# Designing a minibinder for a bacterial plasmid stabilization protein

Target, a bacterial plasmid stabilization protein: MKSIRFLSIASQELIDAATYYDEQAQGLGEKFLNRVQSAVAQLEVQPEVWPLINSNIHRMLIRQFPFALLYRIEENEVIVLAVMHLKREPKYWVNRCQ

Starting minibinder: MKKSDKEYLKKFLKKVLKNEKKLSPETKELIKMIIEDIKKNGKLSEETKEKIKEVDFDGIPIIQLIYFLKKVMKRNQ

Computed backbone of the complex, before any changes:
């Protein structure tokens, strides 16, 4: 299993999305976070199975929510660069790859 | 802070600390700051809020804790 690390900006995106969903309906933010937790559990086991969108960044869609995890696989960890809404500018995150 | 909020806080802290060995030194320091702030003031200090923006997080449990704390602080304004 690989450890998972969220860049601080990706963590903020995740918290902001959950907060938005709480404003839409009671409990919806927690439901969103539970879906993301399920996705992260799969990344811990088999991070390489989801498609590359460029030379080294993978994209994993979050079930039932219009979000994706964008991540890089490192020697000892998986680094989540973004928690991206699918309608957002497709390459807004590319400066985080440094 | 409501009794139910204190119970959820304990739940999230237990989840975060379950894998304490995998936590970075920065994350461990942040957790210590959070606990001290809640004990002293019942809310996050500005120093802790700034630190949250700087630290990469070692998984979902710490993110869930921070999300929960922000939700509680907003309710109690």
């Amino acid at each position: 299993m690989k450890s998972i690390r969220f860049l601080s900006i990706a963590s903020q995106e995740l918290i902001d999305a959950a907060t938005y969903y709480d404003e839409q309906a009671q409990g919806l933010g927690e439901k969103f976070l539970n879906r993301v937790q399920s996705a992260v559990a799969q990344l811990e086991v088999q991070p390489e199975v989801w498609p590359l969108i460029n030379s080294n960044i993978h994209r994993m869609l979050i079930r039932q929510f219009p979000f994706a995890l964008l991540y890089r696989i490192e020697e000892n960890e998986v680094i989540v660069l973004a928690v991206m809404h699918l309608k957002r500018e497709p390459k807004y995150w590319v400066n985080r790859c440094q | 802070m409501k009794k139910s909020d204190k119970e959820y806080l304990k739940k999230f802290l237990k989840k975060v600390l379950k894998n304490e060995k995998k936590l970075s030194p920065e994350t461990k320091e942040l957790i210590k700051m959070i606990i001290e702030d809640i004990k002293k003031n019942g809310k996050l200090s500005e120093e802790t809020k700034e630190k949250i923006k700087e630290v990469d997080f070692d998984g979902i449990p710490i993110i869930q804790l921070i999300y929960f704390l922000k939700k509680v602080m907003k309710r109690n304004q």

Every structure and effect on binding described here comes from computation, not from experiment.

## Round 1

Binder Asp56 lies against target Arg5, Phe6 and Leu7, salt-bridging Arg5 and hydrogen-bonding to Ser8's backbone; binder Ile66 touches target Ile15. What happens with serine in place of Asp56 and methionine in place of Ile66?

Result: The modelled interface deteriorates sharply. Methionine still meets Ile15, but the short, uncharged serine loses both polar links, making it the likelier cause.

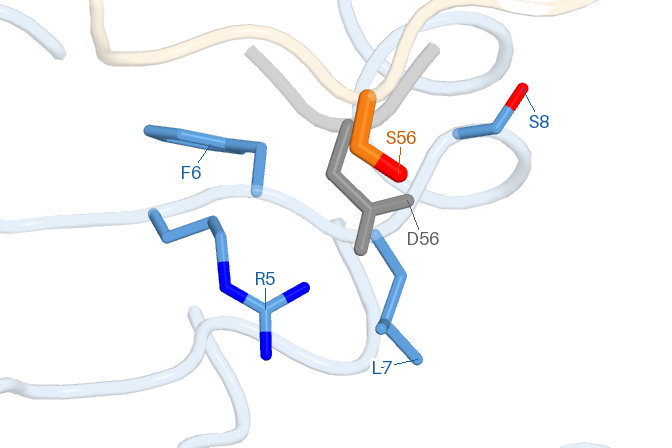
Serine replaces Asp56 near target Arg5, Phe6, Leu7 and Ser8 (old side chain gray, new orange, target blue). In every panel, a dashed line is a polar contact in that particular model; the text goes by what most predictions agree on, which may be fewer bonds.

## Round 2

Binder Lys15 grazes target Gln37, while Ile63, in helix 4, nestles against target Phe6, Ser11, Leu14 and Ile15. How do methionine in place of Lys15 and threonine in place of Ile63 fare?

Result: Predicted affinity falls steeply. The binder docks differently, and neither new residue keeps steady contact. Threonine is probably too small and polar for this hydrophobic patch.

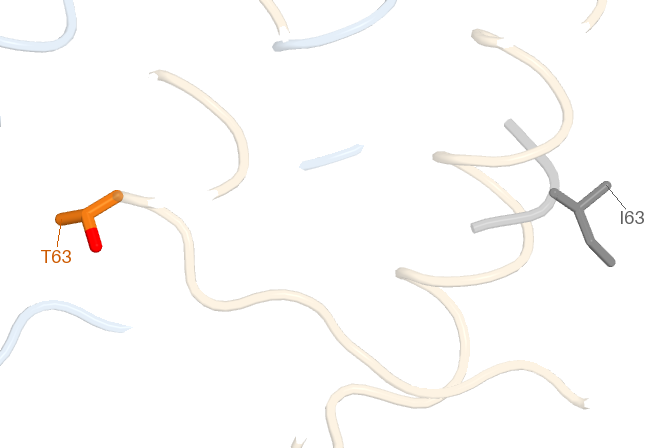
Threonine replaces Ile63, with the old binder overlaid on the new pose.

## Round 3

Binder Phe57 touches target Ser11 and pairs backbones with Phe6. Binder Tyr67 covers target Ala18, Asp22, Gly29 and Leu33, hydrogen-bonding to Asp22. What follows from isoleucine in place of Phe57 and tryptophan in place of Tyr67?

Result: The modelled interface improves, and this becomes the parent sequence. Isoleucine keeps only the backbone pairing, and Asp56's salt bridge lapses. Tryptophan adds target Ile15 and Glu30 and hydrogen-bonds to Thr19 instead of Asp22. Its broader ring plausibly explains the gain, though neither replacement is tested alone.

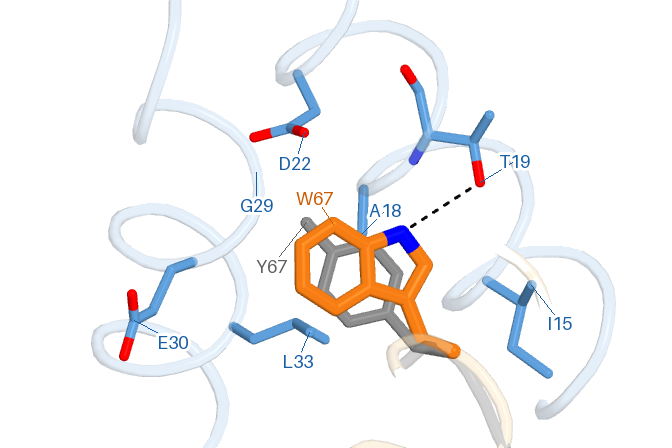
Tryptophan replaces Tyr67 among target Ile15, Ala18, Thr19, Asp22, Gly29, Glu30 and Leu33.

## Round 4

Binder Lys15 skims target Gln37, and Lys70 skims target Gln12 and Ile15. What about leucine in place of Lys15 and arginine in place of Lys70?

Result: This variant is far less likely to bind, by the model, and has no reliable docking position. Such light original contacts do not explain why.

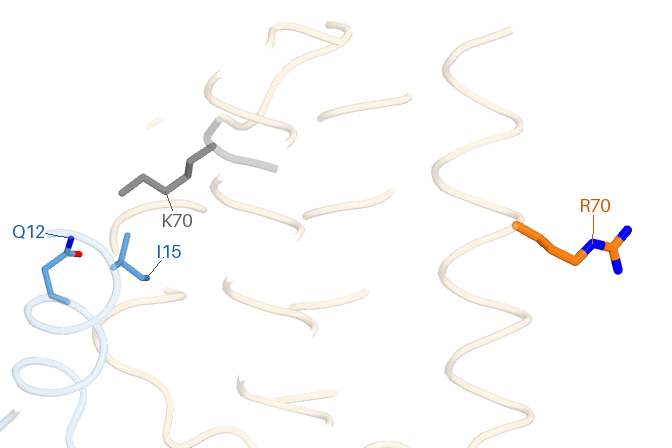
Arginine replaces Lys70 near target Gln12 and Ile15, overlaid on the parent's pose.

## Round 5

Binder Val55 hardly reaches target Ser8, while Lys74 salt-bridges target Glu23. What does alanine in place of each do?

Result: The pair is expected to reduce affinity greatly. Ala55 still grazes Ser8, but the salt bridge disappears, as does binder Lys53's backbone hydrogen bond to Ser8. Either loss may outweigh a new bond from binder Gln64 to target Asn34.

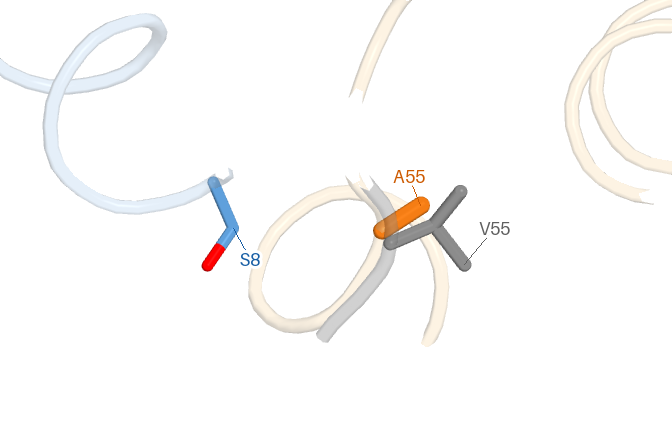
Alanine replaces Val55 beside target Ser8.

## Round 6

Binder Gln64 rests on target Leu33, and Trp67 spans target residues from Ile15 to Leu33. How do arginine in place of Gln64 and phenylalanine in place of Trp67 compare?

Result: They come out behind in the prediction. Arginine hydrogen-bonds to target Asn34, Gln37 and Leu33's backbone, and salt bridges form elsewhere. But phenylalanine, smaller and without a ring NH, loses Ile15 and Thr19, which probably costs more.

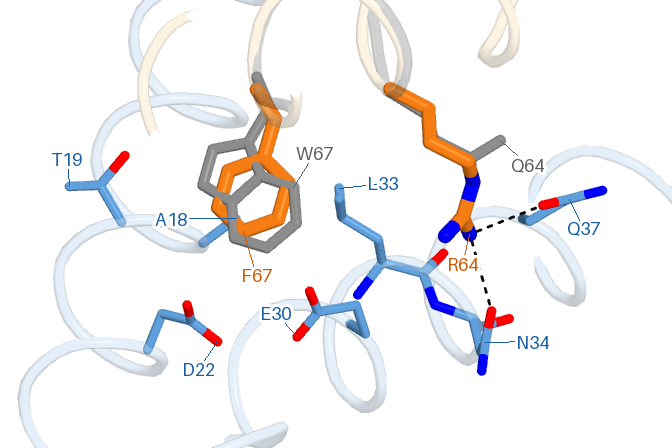
Arginine replaces Gln64 and phenylalanine replaces Trp67 near target Ala18, Thr19, Asp22, Glu30, Leu33, Asn34 and Gln37.

## Round 7

Binder Ser24 brushes target Arg5; Asp56 touches target Arg5 and Leu7 and bonds to Ser8's backbone. What comes of leucine in place of Ser24 and glutamate in place of Asp56?

Result: Predicted affinity falls a long way. Both touch Arg5, glutamate with a salt bridge, but the Ser8 bond goes, along with binder Gly59's backbone pairing to target Ile4. The longer acid may unsettle this loop.

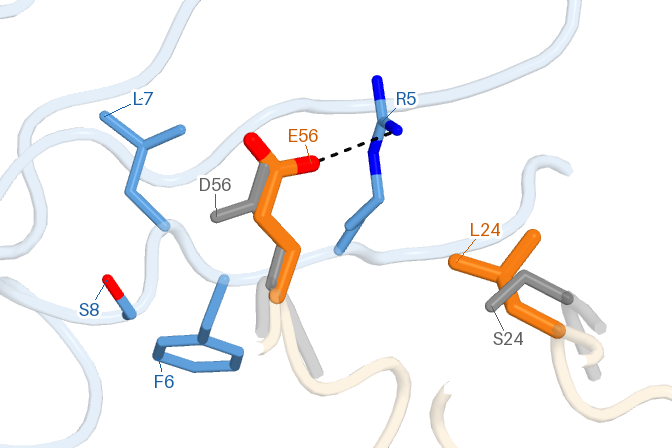
Leucine replaces Ser24 and glutamate replaces Asp56 near target Arg5 through Ser8.

## Round 8

Binder Lys53 hydrogen-bonds to target Ser8 through its own backbone, and Asp56 bonds to Ser8's backbone. What is the effect of histidine in place of Lys53 and serine in place of Asp56?

Result: The modelled interface deteriorates. Histidine keeps its backbone bond and adds a bond to target Gln12. Serine bonds to target Arg5 but loses Leu7 and Ser8, again suggesting that aspartate fits better.

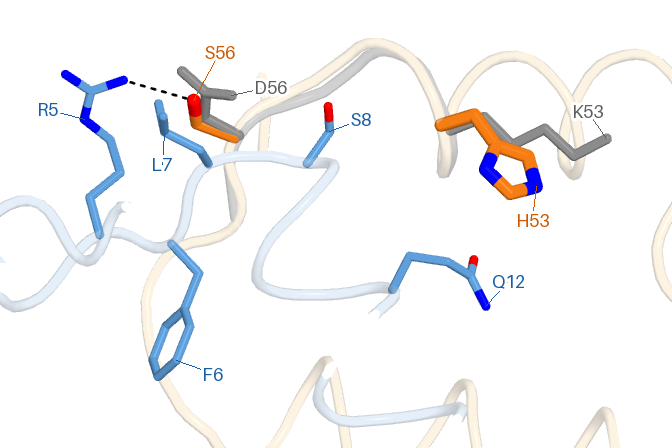
Histidine replaces Lys53 and serine replaces Asp56 near target Arg5 through Ser8 and Gln12.

## Round 9

Binder Glu54 grazes target Ser8, and Ile60 sits against target Phe6, Val36, Gln37 and Val40. How do valine in place of Glu54 and methionine in place of Ile60 perform?

Result: They come out ahead in the prediction, giving a new parent sequence. Valine remains peripheral, while the long, flexible methionine also reaches target Leu14. Fuller hydrophobic packing may help, but either replacement could be responsible.

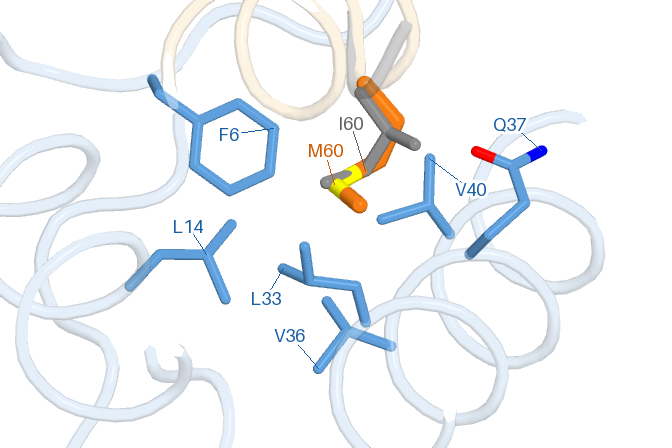
Methionine replaces Ile60 among target Phe6, Leu14, Leu33, Val36, Gln37 and Val40.

## Round 10

Binder Ile52 only brushes target Ser8, whose backbone bonds to binder Asp56. What happens with glutamate in place of both Ile52 and Asp56?

Result: Binding becomes much less likely, by the model. Glu56 again trades the Ser8 bond for a salt bridge to target Arg5. Glu52 merely skims target Ser8, Gln12 and Ile15; putting charge at a hydrophobic position may add to the cost.

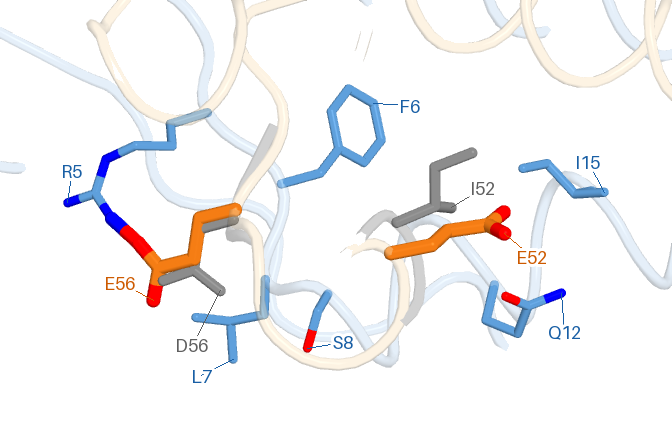
Glutamates replace Ile52 and Asp56 near target Arg5 through Ser8, Gln12 and Ile15.

## Round 11

Binder Lys53 makes its backbone bond to target Ser8, and Trp67 covers the patch around target Ala18 and Leu33. What about tyrosine in place of Lys53 and serine in place of Trp67?

Result: Predicted affinity falls drastically, and no dependable complex emerges. Serine is probably too small to cover the ring's patch, though tyrosine may contribute.

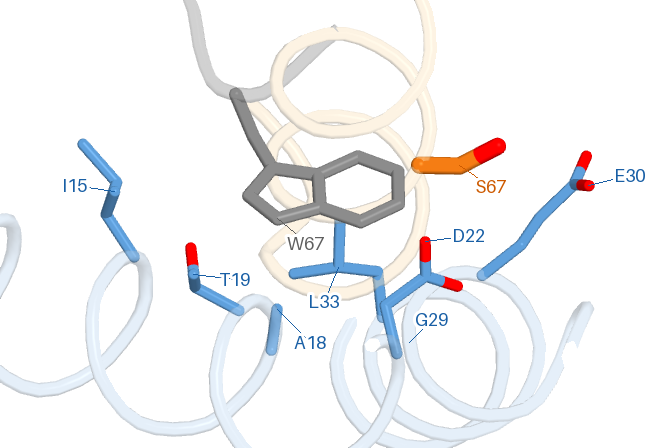
Serine replaces Trp67 near target Ile15, Ala18, Thr19, Asp22 and Leu33, overlaid on the parent's pose.

## Round 12

Binder Tyr8 leans on target Glu30, and Lys53's backbone bonds to target Ser8. What do asparagine in place of Tyr8 and leucine in place of Lys53 change?

Result: Predicted affinity holds about steady, and the parent sequence stays. Asparagine loses touch with the target; leucine keeps the backbone bond and meets target Gln12. Either both original side chains are dispensable or the effects cancel.

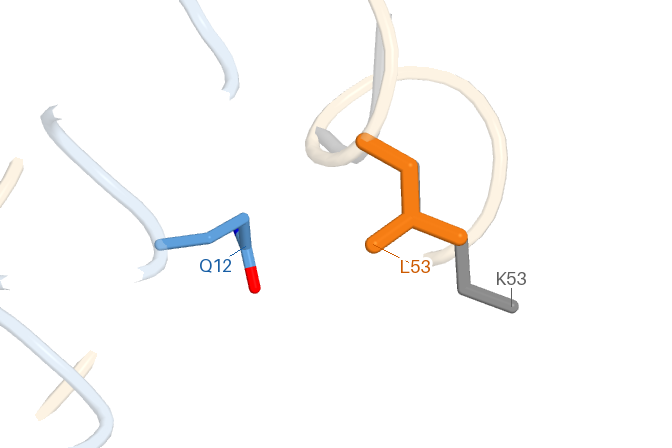
Leucine replaces Lys53 beside target Gln12.

## Round 13

Binder Lys53 and Asp56 both hydrogen-bond to target Ser8. How do asparagine in place of Lys53 and glutamate in place of Asp56 fare?

Result: They are expected to reduce affinity. Asparagine preserves the backbone bond, so suspicion falls on glutamate, which once more gains the salt bridge to target Arg5 but loses Ser8.

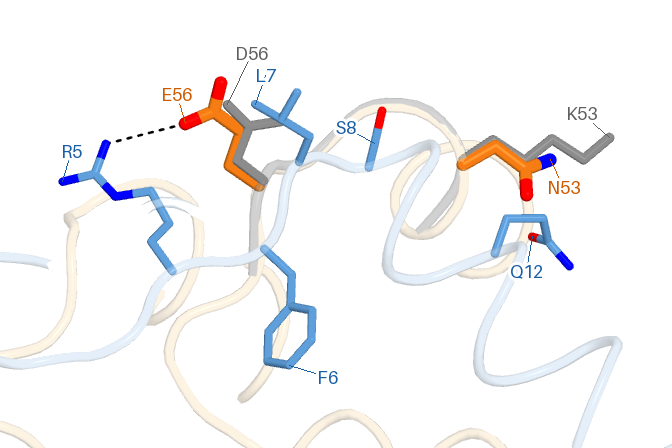
Asparagine replaces Lys53 and glutamate replaces Asp56 near target Arg5 through Ser8 and Gln12.

## Round 14

Binder Met60 contacts target Phe6, Leu14, Val36, Gln37 and Val40, and Lys70 now rests on target Ile15. What follows from leucine in place of Met60 and glutamine in place of Lys70?

Result: The modelled interface is about as good, and neither replacement is kept. Leucine loses only Leu14, and glutamine just grazes Ile15. Reaching Leu14 therefore seems optional, which weakens the explanation offered in round 9.

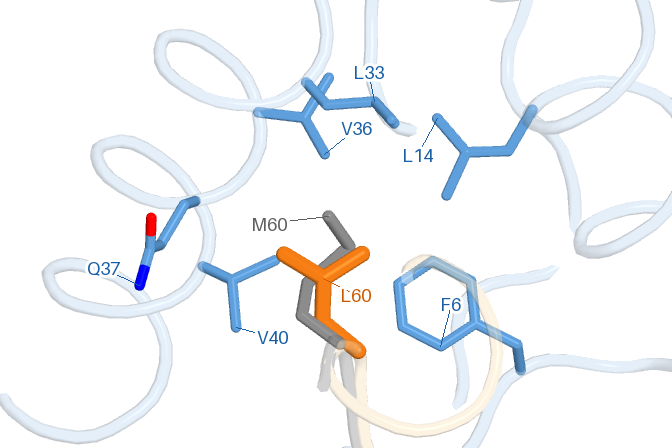
Leucine replaces Met60 among target Phe6, Leu14, Leu33, Val36, Gln37 and Val40.

## Round 15

Binder Ile52 skims target Ser8, and Ile63 fits against target Phe6, Ser11, Leu14 and Ile15. What does tyrosine in place of each do?

Result: The variant comes out far behind in the prediction, with no trustworthy binding arrangement. Tyrosine may be too bulky for position 63, though the change at 52 could also disturb the binder's fold.

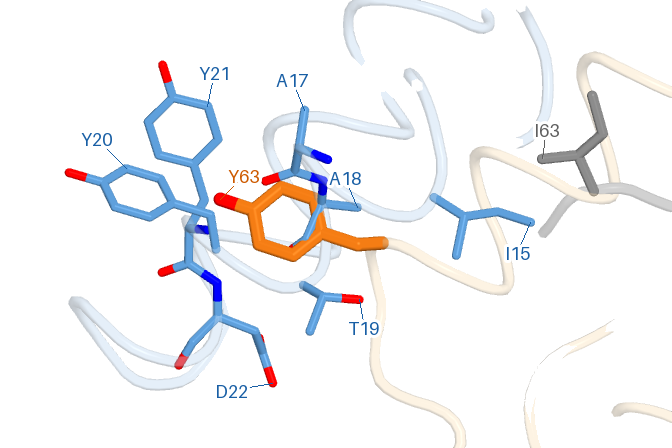
Tyrosine replaces Ile63 near target Ile15 and Ala17 through Asp22, overlaid on the parent's pose.

## Round 16

Binder Gln64 lightly touches target Leu33, Asn34 and Gln37, and Lys74 salt-bridges target Glu23. How do phenylalanine in place of Gln64 and arginine in place of Lys74 compare?

Result: Predicted affinity is essentially unchanged, so the parent sequence remains. Phenylalanine sits more firmly on the same residues, and arginine touches target Thr19 and bridges to Asp22 instead. Binder Ile63 loses Ile15 and Trp67 loses its Thr19 bond, perhaps offsetting those gains.

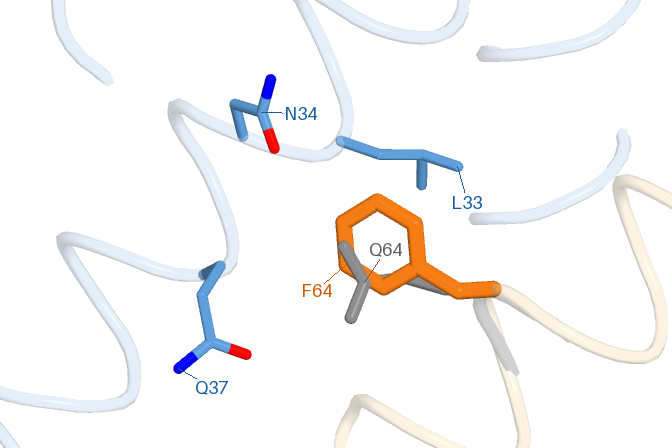
Phenylalanine replaces Gln64 beside target Leu33, Asn34 and Gln37.

## Round 17

Binder Asp58 salt-bridges target Arg5, while Trp67's contacts include target Ile15 and Thr19. What happens with asparagine in place of Asp58 and phenylalanine in place of Trp67?

Result: The modelled interface deteriorates. Asparagine swaps the salt bridge for a bond to target Ile4's backbone. Phenylalanine loses Ile15 and Thr19, as in round 6, so the smaller ring is a likely contributor.

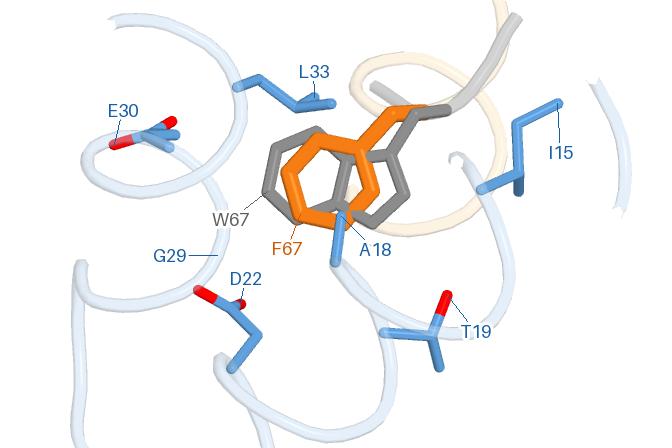
Phenylalanine replaces Trp67 among target Ile15, Ala18, Thr19, Asp22, Gly29, Glu30 and Leu33.

## What this target wants from a binder

The best design comes from round 9 and carries Val54, Ile57, Met60 and Trp67. It is predicted to bind better than the starting design, through a confidently modelled interface.

Final minibinder: MKKSDKEYLKKFLKKVLKNEKKLSPETKELIKMIIEDIKKNGKLSEETKEKIKVVDIDGMPIIQLIWFLKKVMKRNQ

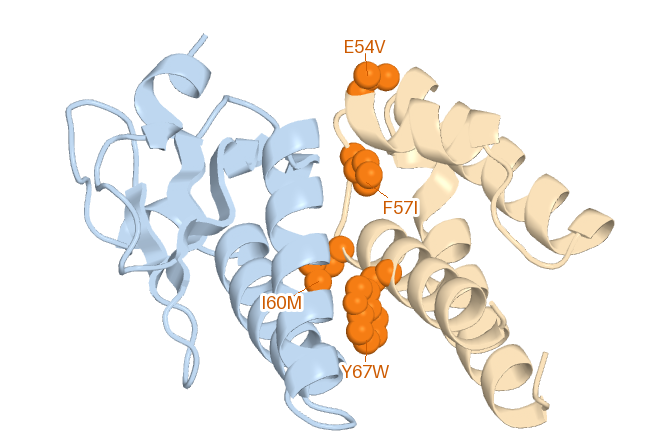
The final complex, with the target pale blue, the binder pale orange and changed side chains as orange spheres.

The predictions favor a binder loop running along the target's first strand, with the backbones of positions 57 and 59 pairing with target Phe6 and Ile4. Binder Asp56 and the backbone of position 53 hold target Ser8, while Asp58 meets Arg5.

In binder helix 4, they favor methionine or leucine at 60 and isoleucine at 63, against the hydrophobic surface around target Phe6 and Leu14. Tryptophan is preferred at 67, spanning target Ile15 to Leu33, and lysine or arginine at 74, facing acidic target Glu23 or Asp22.

Because replacements come in pairs, individual blame is uncertain. Still, the predictions favor avoiding serine or glutamate at binder position 56, threonine or tyrosine at 63, phenylalanine or serine at 67, and alanine at 74. Every variant that changes binder Lys15 or Ile52 also falls far behind, although both hardly touch the target.